The target is a bacterial EVE domain-containing protein.

Target sequence: MACWLFKSEPDEYSIADLQRDKTTVWNGIRNYQARNFLRDEVAVGDEVLFYHSSCKPTAVAGLAKVVRGAYPDPSQFDPSSPYYDAKSKPEAPRWVCVDIAFKAAFKHPVTLDRIKATPALSEMLLVKQGRLSIQPVTEDQSKQVQSLAK

Starting minibinder sequence: SEKEREFEEFLEAMYGLIRESLRKGRLNYAEGWVRYLEDSERKRGFPPEYAAQLARLRRAVEEARRRERERRRRQ

Co-folded model of the target and the binder:
Amino acid sequence: MACWLFKSEPDEYSIADLQRDKTTVWNGIRNYQARNFLRDEVAVGDEVLFYHSSCKPTAVAGLAKVVRGAYPDPSQFDPSSPYYDAKSKPEAPRWVCVDIAFKAAFKHPVTLDRIKATPALSEMLLVKQGRLSIQPVTEDQSKQVQSLAK
Amino acid sequence: SEKEREFEEFLEAMYGLIRESLRKGRLNYAEGWVRYLEDSERKRGFPPEYAAQLARLRRAVEEARRRERERRRRQ
Repeated sequence: MACWLFKSEPDEYSIADLQRDKTTVWNGIRNYQARNFLRDEVAVGDEVLFYHSSCKPTAVAGLAKVVRGAYPDPSQFDPSSPYYDAKSKPEAPRWVCVDIAFKAAFKHPVTLDRIKATPALSEMLLVKQGRLSIQPVTEDQSKQVQSLAK
Repeated sequence: SEKEREFEEFLEAMYGLIRESLRKGRLNYAEGWVRYLEDSERKRGFPPEYAAQLARLRRAVEEARRRERERRRRQ
């Protein structure tokens, strides 16, 4: 079982939205490094730190679990989608998505400022690569974040 | 309109991909794509012919999932 951090703008899709929906597709990923993580490494049963980005405060707001491994993201073929990619072809699709399920909403979201102030979390890619929306998290880092959320 | 025709061409292509995925036993692809299209239909509506095709594909996915569960139970 691996641990991950997925970024979402809460005005677009929040942890509360995931709680309401129970499961969702995690689509619209258009960065190659993030796509490669989804395609090559993310697996069913993996844990996800659900991170609220582009808001005040940015914070890990809850937990999810991967329930469907990578498959071609249908939005890349949908001309009505903001994620449409005219260059992607069904026989060699460029983009993938996964499905995740709600696990928990944190009563005390763990802010980015608090993460930066925690020495055990100093090596998180969240601190080092601010633009990467799918990133690995070690088991110890995940446990520390979840401890801070209590 | 041209956008409506373009969208219908997208639906036809996706329905083809779903059928191929079912033939190849790629149930996770078929399920994910059917769910995407069901959400799209709920939000915007489809012409009746395309809505009927989507409903038939949902039933095909459910039948394939049932057969997979039966096969595992007998093993």

All structures and changes in binding described here are computed predictions, not measurements.

## Step 1: N28L and E41L

Both mutations fall in binder helix 2, where Asn28 rests against target Arg68 and Glu41 makes no stable target contact. The variant is a far poorer predicted binder, so the starting sequence remains the working design. Leu28 still meets Arg68, which gains a salt bridge to binder Glu31, while binder Phe7 leaves target Ser80. These shifts do not readily explain so large a loss.

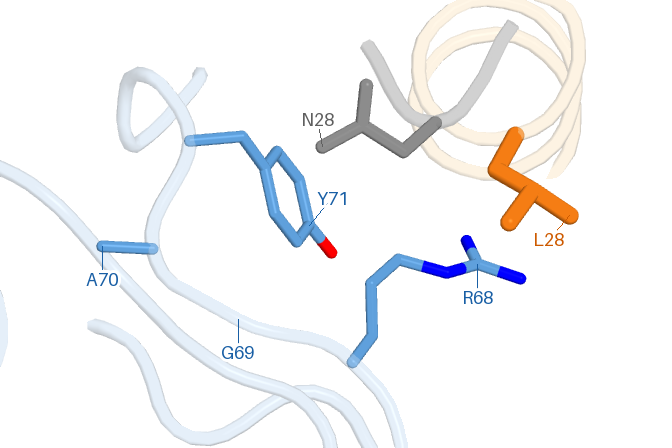
N28L near target Arg68 and Tyr71, with the old side chain gray, the new one orange and target residues blue. Only one of the repeated predictions is pictured each time, with dashes for its possible hydrogen bonds; the text counts only contacts that most of the models share.

## Step 2: F7L, F10T and Y29V

In binder helix 1, Phe7 touches target Ser80 and Phe10 covers target Phe77, Asp78 and Pro79. In helix 2, Tyr29 lies against target Tyr71 and Pro72. Replacing all three is predicted to be very damaging. Leu7 loses contact, Thr10 keeps only Pro79 and Val29 only Pro72. The smaller side chains probably cover too little surface, though their separate effects are unknown.

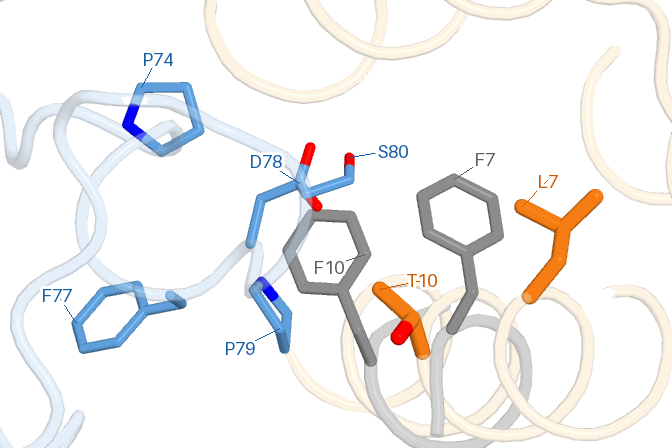
F10T and F7L beside target Phe77, Asp78, Pro79 and Ser80.

## Step 3: F10V, Y15F and Y29D

Binder Phe10, on target Phe77 to Pro79, and binder Tyr29, on target Tyr71 and Pro72, change along with Tyr15, a helix 1 residue without stable target contact. The variant comes out far behind in the prediction, and its placement on the target is uncertain. Putting a charged aspartate against nonpolar rings is a plausible cause, but there are no reliable contacts to confirm it.

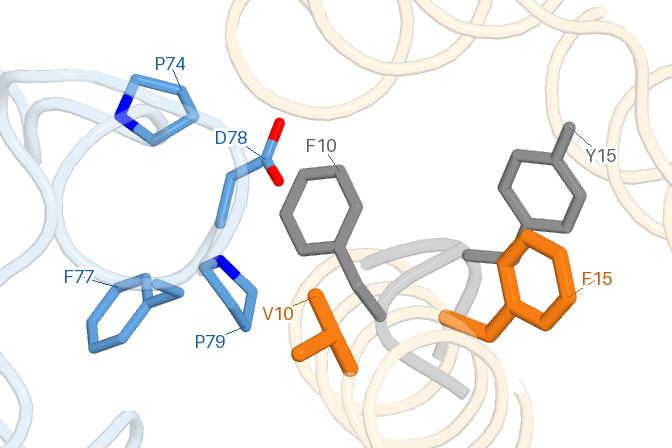
F10V and Y15F, shown with target Pro74, Phe77, Asp78 and Pro79.

## Step 4: A13L and W33Y

Binder Ala13, in helix 1, has no steady partner on the target. Trp33, in helix 2, contacts target Tyr71, Pro72 and Pro74 and hydrogen-bonds to the Pro72 backbone. The pair gives a better predicted binder, which becomes the working design.

Leu13 reaches target Phe77 and Pro90, and binder Leu17 also picks up Phe77. Tyr33 keeps Pro72 and Pro74 but loses Tyr71 and the hydrogen bond, and binder Phe7 leaves target Ser80. The added nonpolar packing may outweigh these losses, although neither mutation is tested alone.

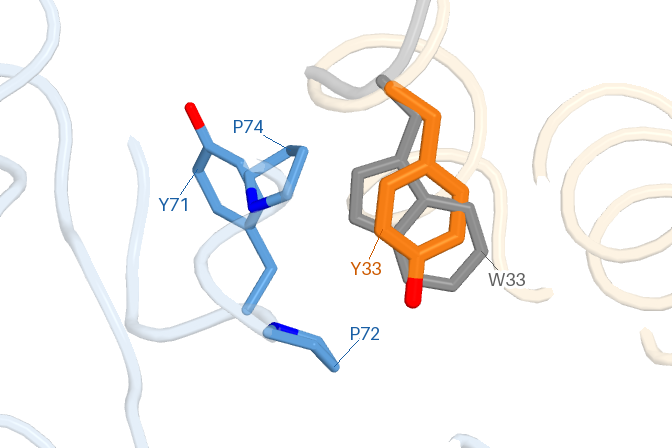
W33Y beside target Tyr71, Pro72 and Pro74.

## Step 5: M14F and Y29W

Binder Met14, in helix 1, sits on target Pro74 and Phe77, and binder Tyr29 on target Tyr71 and Pro72. The combination is predicted to be advantageous and is carried forward.

Phe14 keeps the methionine's partners, while Trp29 keeps the tyrosine's and extends to target Pro93. Binder Tyr33 gains Phe77, and binder Arg35 hydrogen-bonds to Tyr71. Binder Glu6 and Phe10 lose target Pro79, and Phe10 also loses Phe77. Broad aromatic faces probably suit this patch because they stack well on proline and aromatic rings.

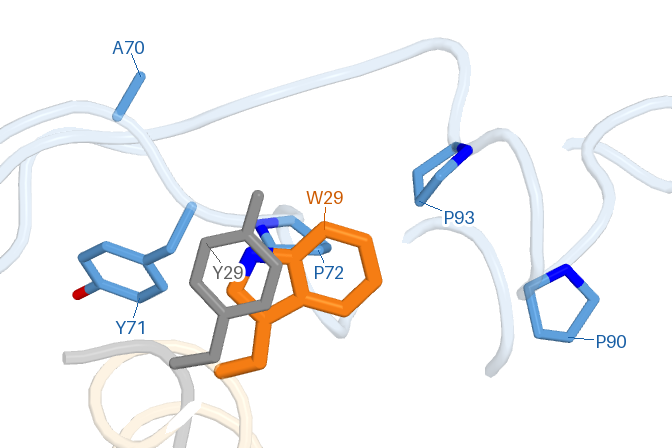
Y29W with target Tyr71, Pro72, Pro90 and Pro93.

## Step 6: G32V and Y36R

In binder helix 2, Gly32 grazes target Tyr71 and Pro74, while Tyr36 lies on target Pro74, Ser75 and Asp78 and hydrogen-bonds to Asp78. The prediction puts this variant far behind the working design, with no reliable bound arrangement. Valine may crowd a tight approach between helix and target, and arginine, despite a charge that complements Asp78, may fail to replace the tyrosine ring.

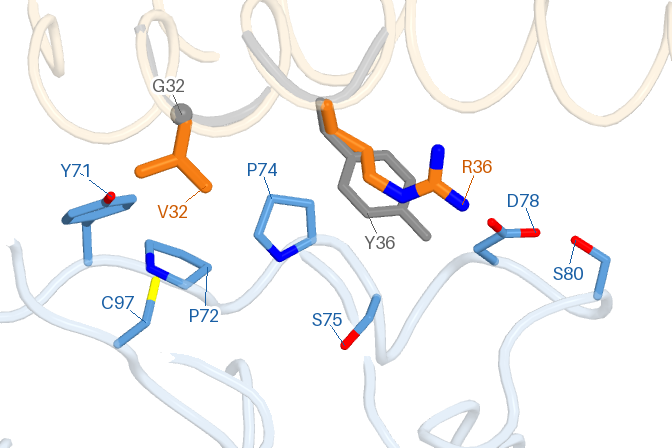
Y36R and G32V laid onto the earlier design's pose, near target Tyr71, Pro74, Ser75 and Asp78.

## Step 7: F10Y and Y36L

Binder Phe10 now touches only target Asp78, the residue to which binder Tyr36 hydrogen-bonds while resting on target Pro74 and Ser75. The result is a much poorer predicted binder that cannot be placed with confidence. Leucine offers neither a ring nor a hydroxyl. A second loss involving Tyr36 suggests that it matters, though another mutation accompanies it each time.

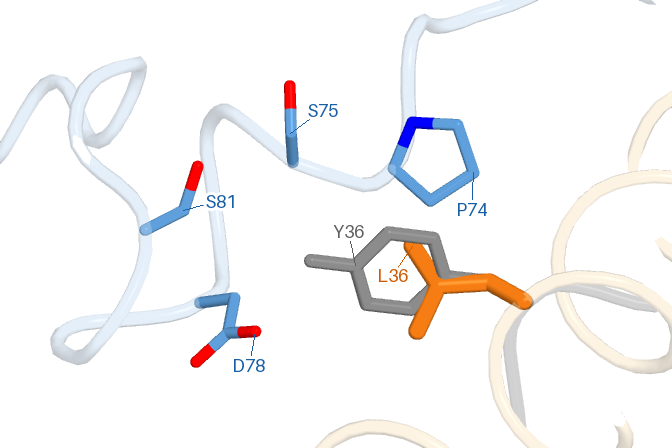
Y36L laid onto the earlier design's pose, near target Pro74, Ser75 and Asp78.

## Step 8: R23A and N28L

Binder Arg23, in helix 1, makes no lasting target contact, whereas Asn28 now both touches and hydrogen-bonds to target Arg68. The mutations are predicted to be tolerated, with about the same binding, and are not kept. Ala23 stays out of contact, and Leu28 lies against Arg68 without the hydrogen bond. That bond seems dispensable, which hints that E41L drives the loss in step 1, albeit in a different background.

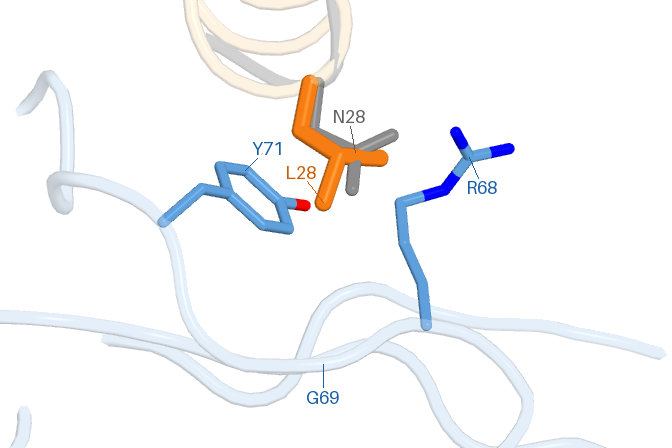
N28L beside target Arg68, Gly69 and Tyr71.

## Step 9: F10M and R69A

Binder Phe10 contacts target Asp78, and binder Arg69, in helix 3, has no stable target partner. Changing both is predicted to be severely damaging. Neither new residue holds a target contact, while binder Glu31 gains one with target Arg68. The lost packing at position 10 hardly explains the size of the effect, and an indirect role for Arg69 remains possible.

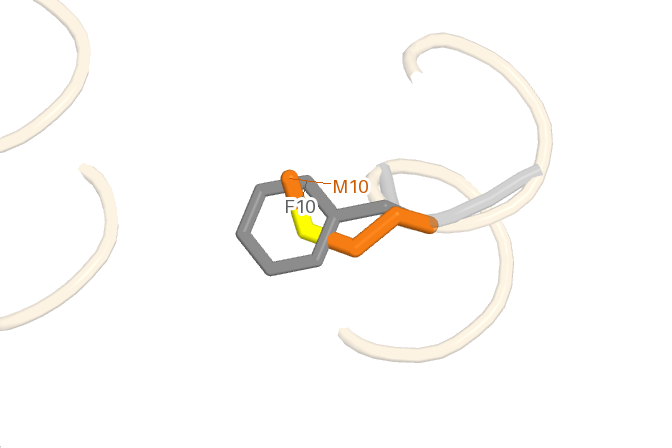
F10M, with the old binder laid onto the new pose and no target residue close enough to draw.

## Step 10: N28L and W29D

Binder Asn28 hydrogen-bonds to target Arg68, and its neighbor Trp29 spans target Tyr71, Pro72 and Pro93. This variant comes out far behind in the prediction. Leu28 still touches Arg68, but Asp29 retains only Pro72. Because N28L is tolerated in step 8 on the same working design, W29D is the likely cause: it trades a broad ring for a small charged group that is costly to bury.

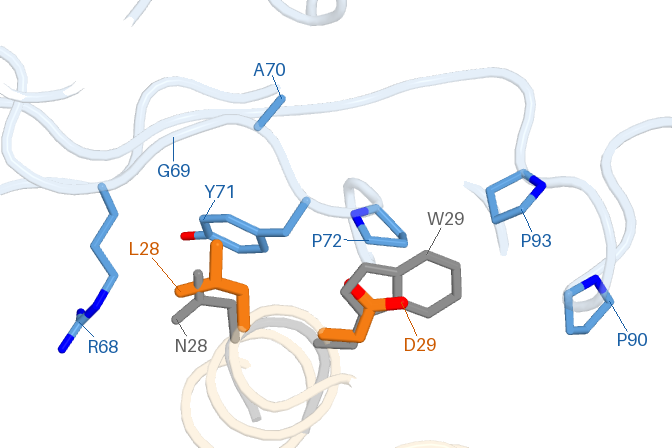
W29D and N28L with target Arg68, Tyr71, Pro72 and Pro93.

## Step 11: Y33F and R35N

Binder Tyr33 contacts target Pro72, Pro74 and Phe77. Arg35, on the same helix, forms a salt bridge with target Asp99 and a hydrogen bond with target Tyr71, close to the like charge of target Arg68. The double mutant is a far poorer predicted binder.

Phe33 loses Phe77, Asn35 only brushes Arg68 and Asp99, and binder Trp29 loses target Pro93. Binder Phe10 gains target Phe77 and Pro79, and binder Leu13 gains target Pro90, without making up the difference. The missing salt bridge, the missing hydroxyl or both may be responsible.

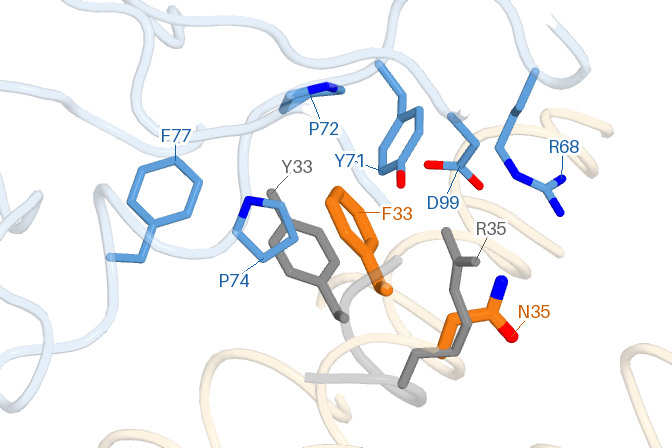
Y33F and R35N among target Arg68, Tyr71, Pro72, Pro74, Phe77 and Asp99.

## Step 12: F10V, L17M and S40K

In binder helix 1, Phe10 touches target Asp78 and Leu17 touches target Phe77 and Pro90. Ser40, in helix 2, has no steady target contact. The variant comes out ahead in the prediction, and all three mutations enter the working design.

Val10 rests on target Pro79, and Met17 keeps the leucine's partners. Lys40 forms a salt bridge with Asp78 and a hydrogen bond with target Ser80. These polar contacts are a plausible source of the gain, although no variant isolates S40K.

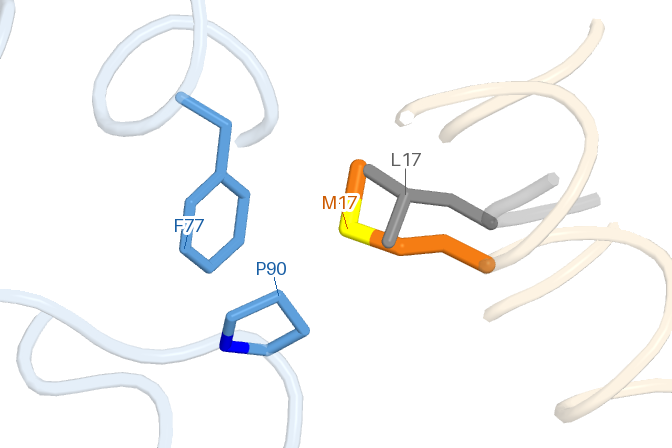
L17M beside target Phe77 and Pro90.

## Step 13: F14W and Y33I

Binder Phe14 now lies against target Pro74, Phe77 and Asp78, and binder Tyr33 against target Pro72, Pro74 and Phe77. Together the mutations are predicted to be highly damaging. Trp14 keeps Phe77 and Asp78 but loses Pro74, and Ile33 is left with only a glancing contact to that proline. The shorter, branched isoleucine probably cannot span the patch, and tryptophan may also fit less well.

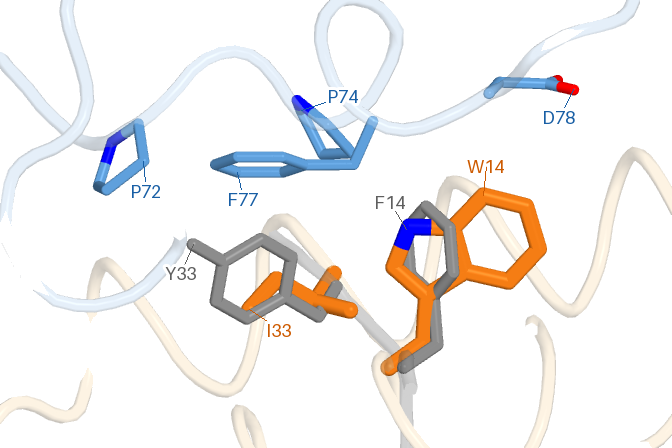
F14W and Y33I with target Pro72, Pro74, Phe77 and Asp78.

## Step 14: Y33I and K40A

Binder Tyr33 covers target Pro72, Pro74 and Phe77, while binder Lys40 engages target Asp78 and Ser80. Replacing them yields a much poorer predicted binder. Ile33 again only skims Pro74, and Ala40 has no stable contact. Y33I is common to this loss and the previous one, which points to a need for the ring, but removing the lysine's polar contacts may contribute too.

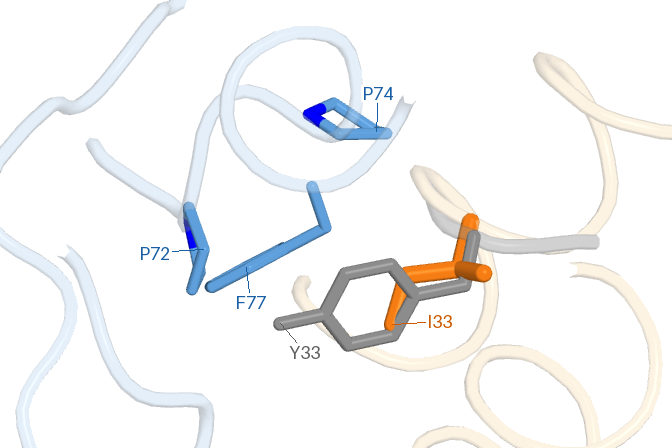
Y33I near target Pro72, Pro74 and Phe77.

## Step 15: F14M and W29A

Binder Phe14, on target Pro74, Phe77 and Asp78, reverts to methionine, and binder Trp29, on target Tyr71, Pro72 and Pro93, shrinks to alanine. In the prediction, the variant falls far behind. Met14 holds only Pro74 and Ala29 only Pro72, though binder Asn28 picks up Tyr71. Reduced coverage of the target's rings is the likely reason.

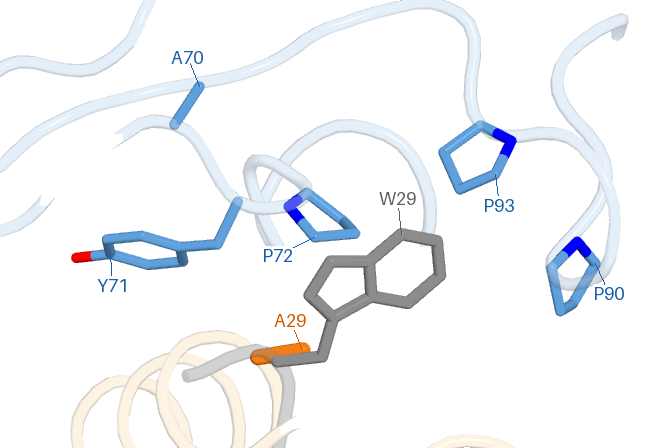
W29A with target Tyr71, Pro72, Pro90 and Pro93.

## Step 16: N28L and R74Q

Binder Asn28 touches and hydrogen-bonds to target Arg68, and binder Arg74, in helix 3, has no lasting target contact. The variant comes out about level in the prediction, leaving the working design unchanged. Gln74 makes no steady contact, and Leu28 keeps the packing against Arg68, again suggesting that the hydrogen bond adds little.

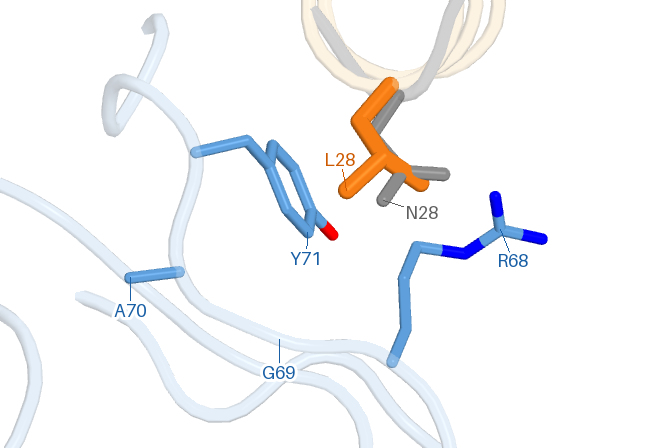
N28L near target Arg68, Gly69, Ala70 and Tyr71.

## The final design and what the predictions favor

The best design is the one from step 12, a far better predicted binder than the start, with a confidently modelled interface. It carries F10V, A13L, M14F, L17M, Y29W, W33Y and S40K.

Final sequence: SEKEREFEEVLELFYGMIRESLRKGRLNWAEGYVRYLEDKERKRGFPPEYAAQLARLRRAVEEARRRERERRRRQ

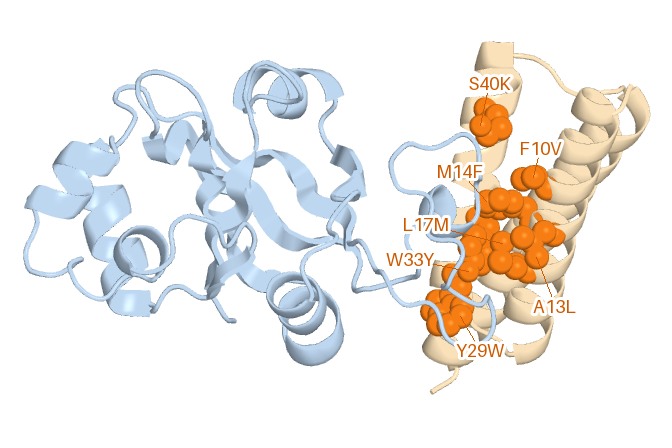
The final complex, with the target pale blue, the binder pale orange and side chains that differ from the start as orange spheres.

The predictions favor a binder that covers the target's prolines and aromatic rings with large nonpolar side chains. Binder Trp29 spans target Tyr71, Pro72 and Pro93, binder Phe14 and Tyr33 share target Pro74 and Phe77, and binder Met17 covers target Phe77 and Pro90. Around this core, they favor partners for the target's acidic residues: binder Tyr36 and Lys40 for Asp78, and binder Arg35 for Asp99. Because mutations always arrive in groups, these individual roles are inferences.

Binder position 28 accepts asparagine or leucine, and position 10 can be valine, at least alongside Met17 and Lys40. The predictions disfavor variants with small or acidic residues at position 29, isoleucine at 33, or arginine or leucine at 36, as well as the joint loss of the Tyr33 hydroxyl and the Arg35 charge.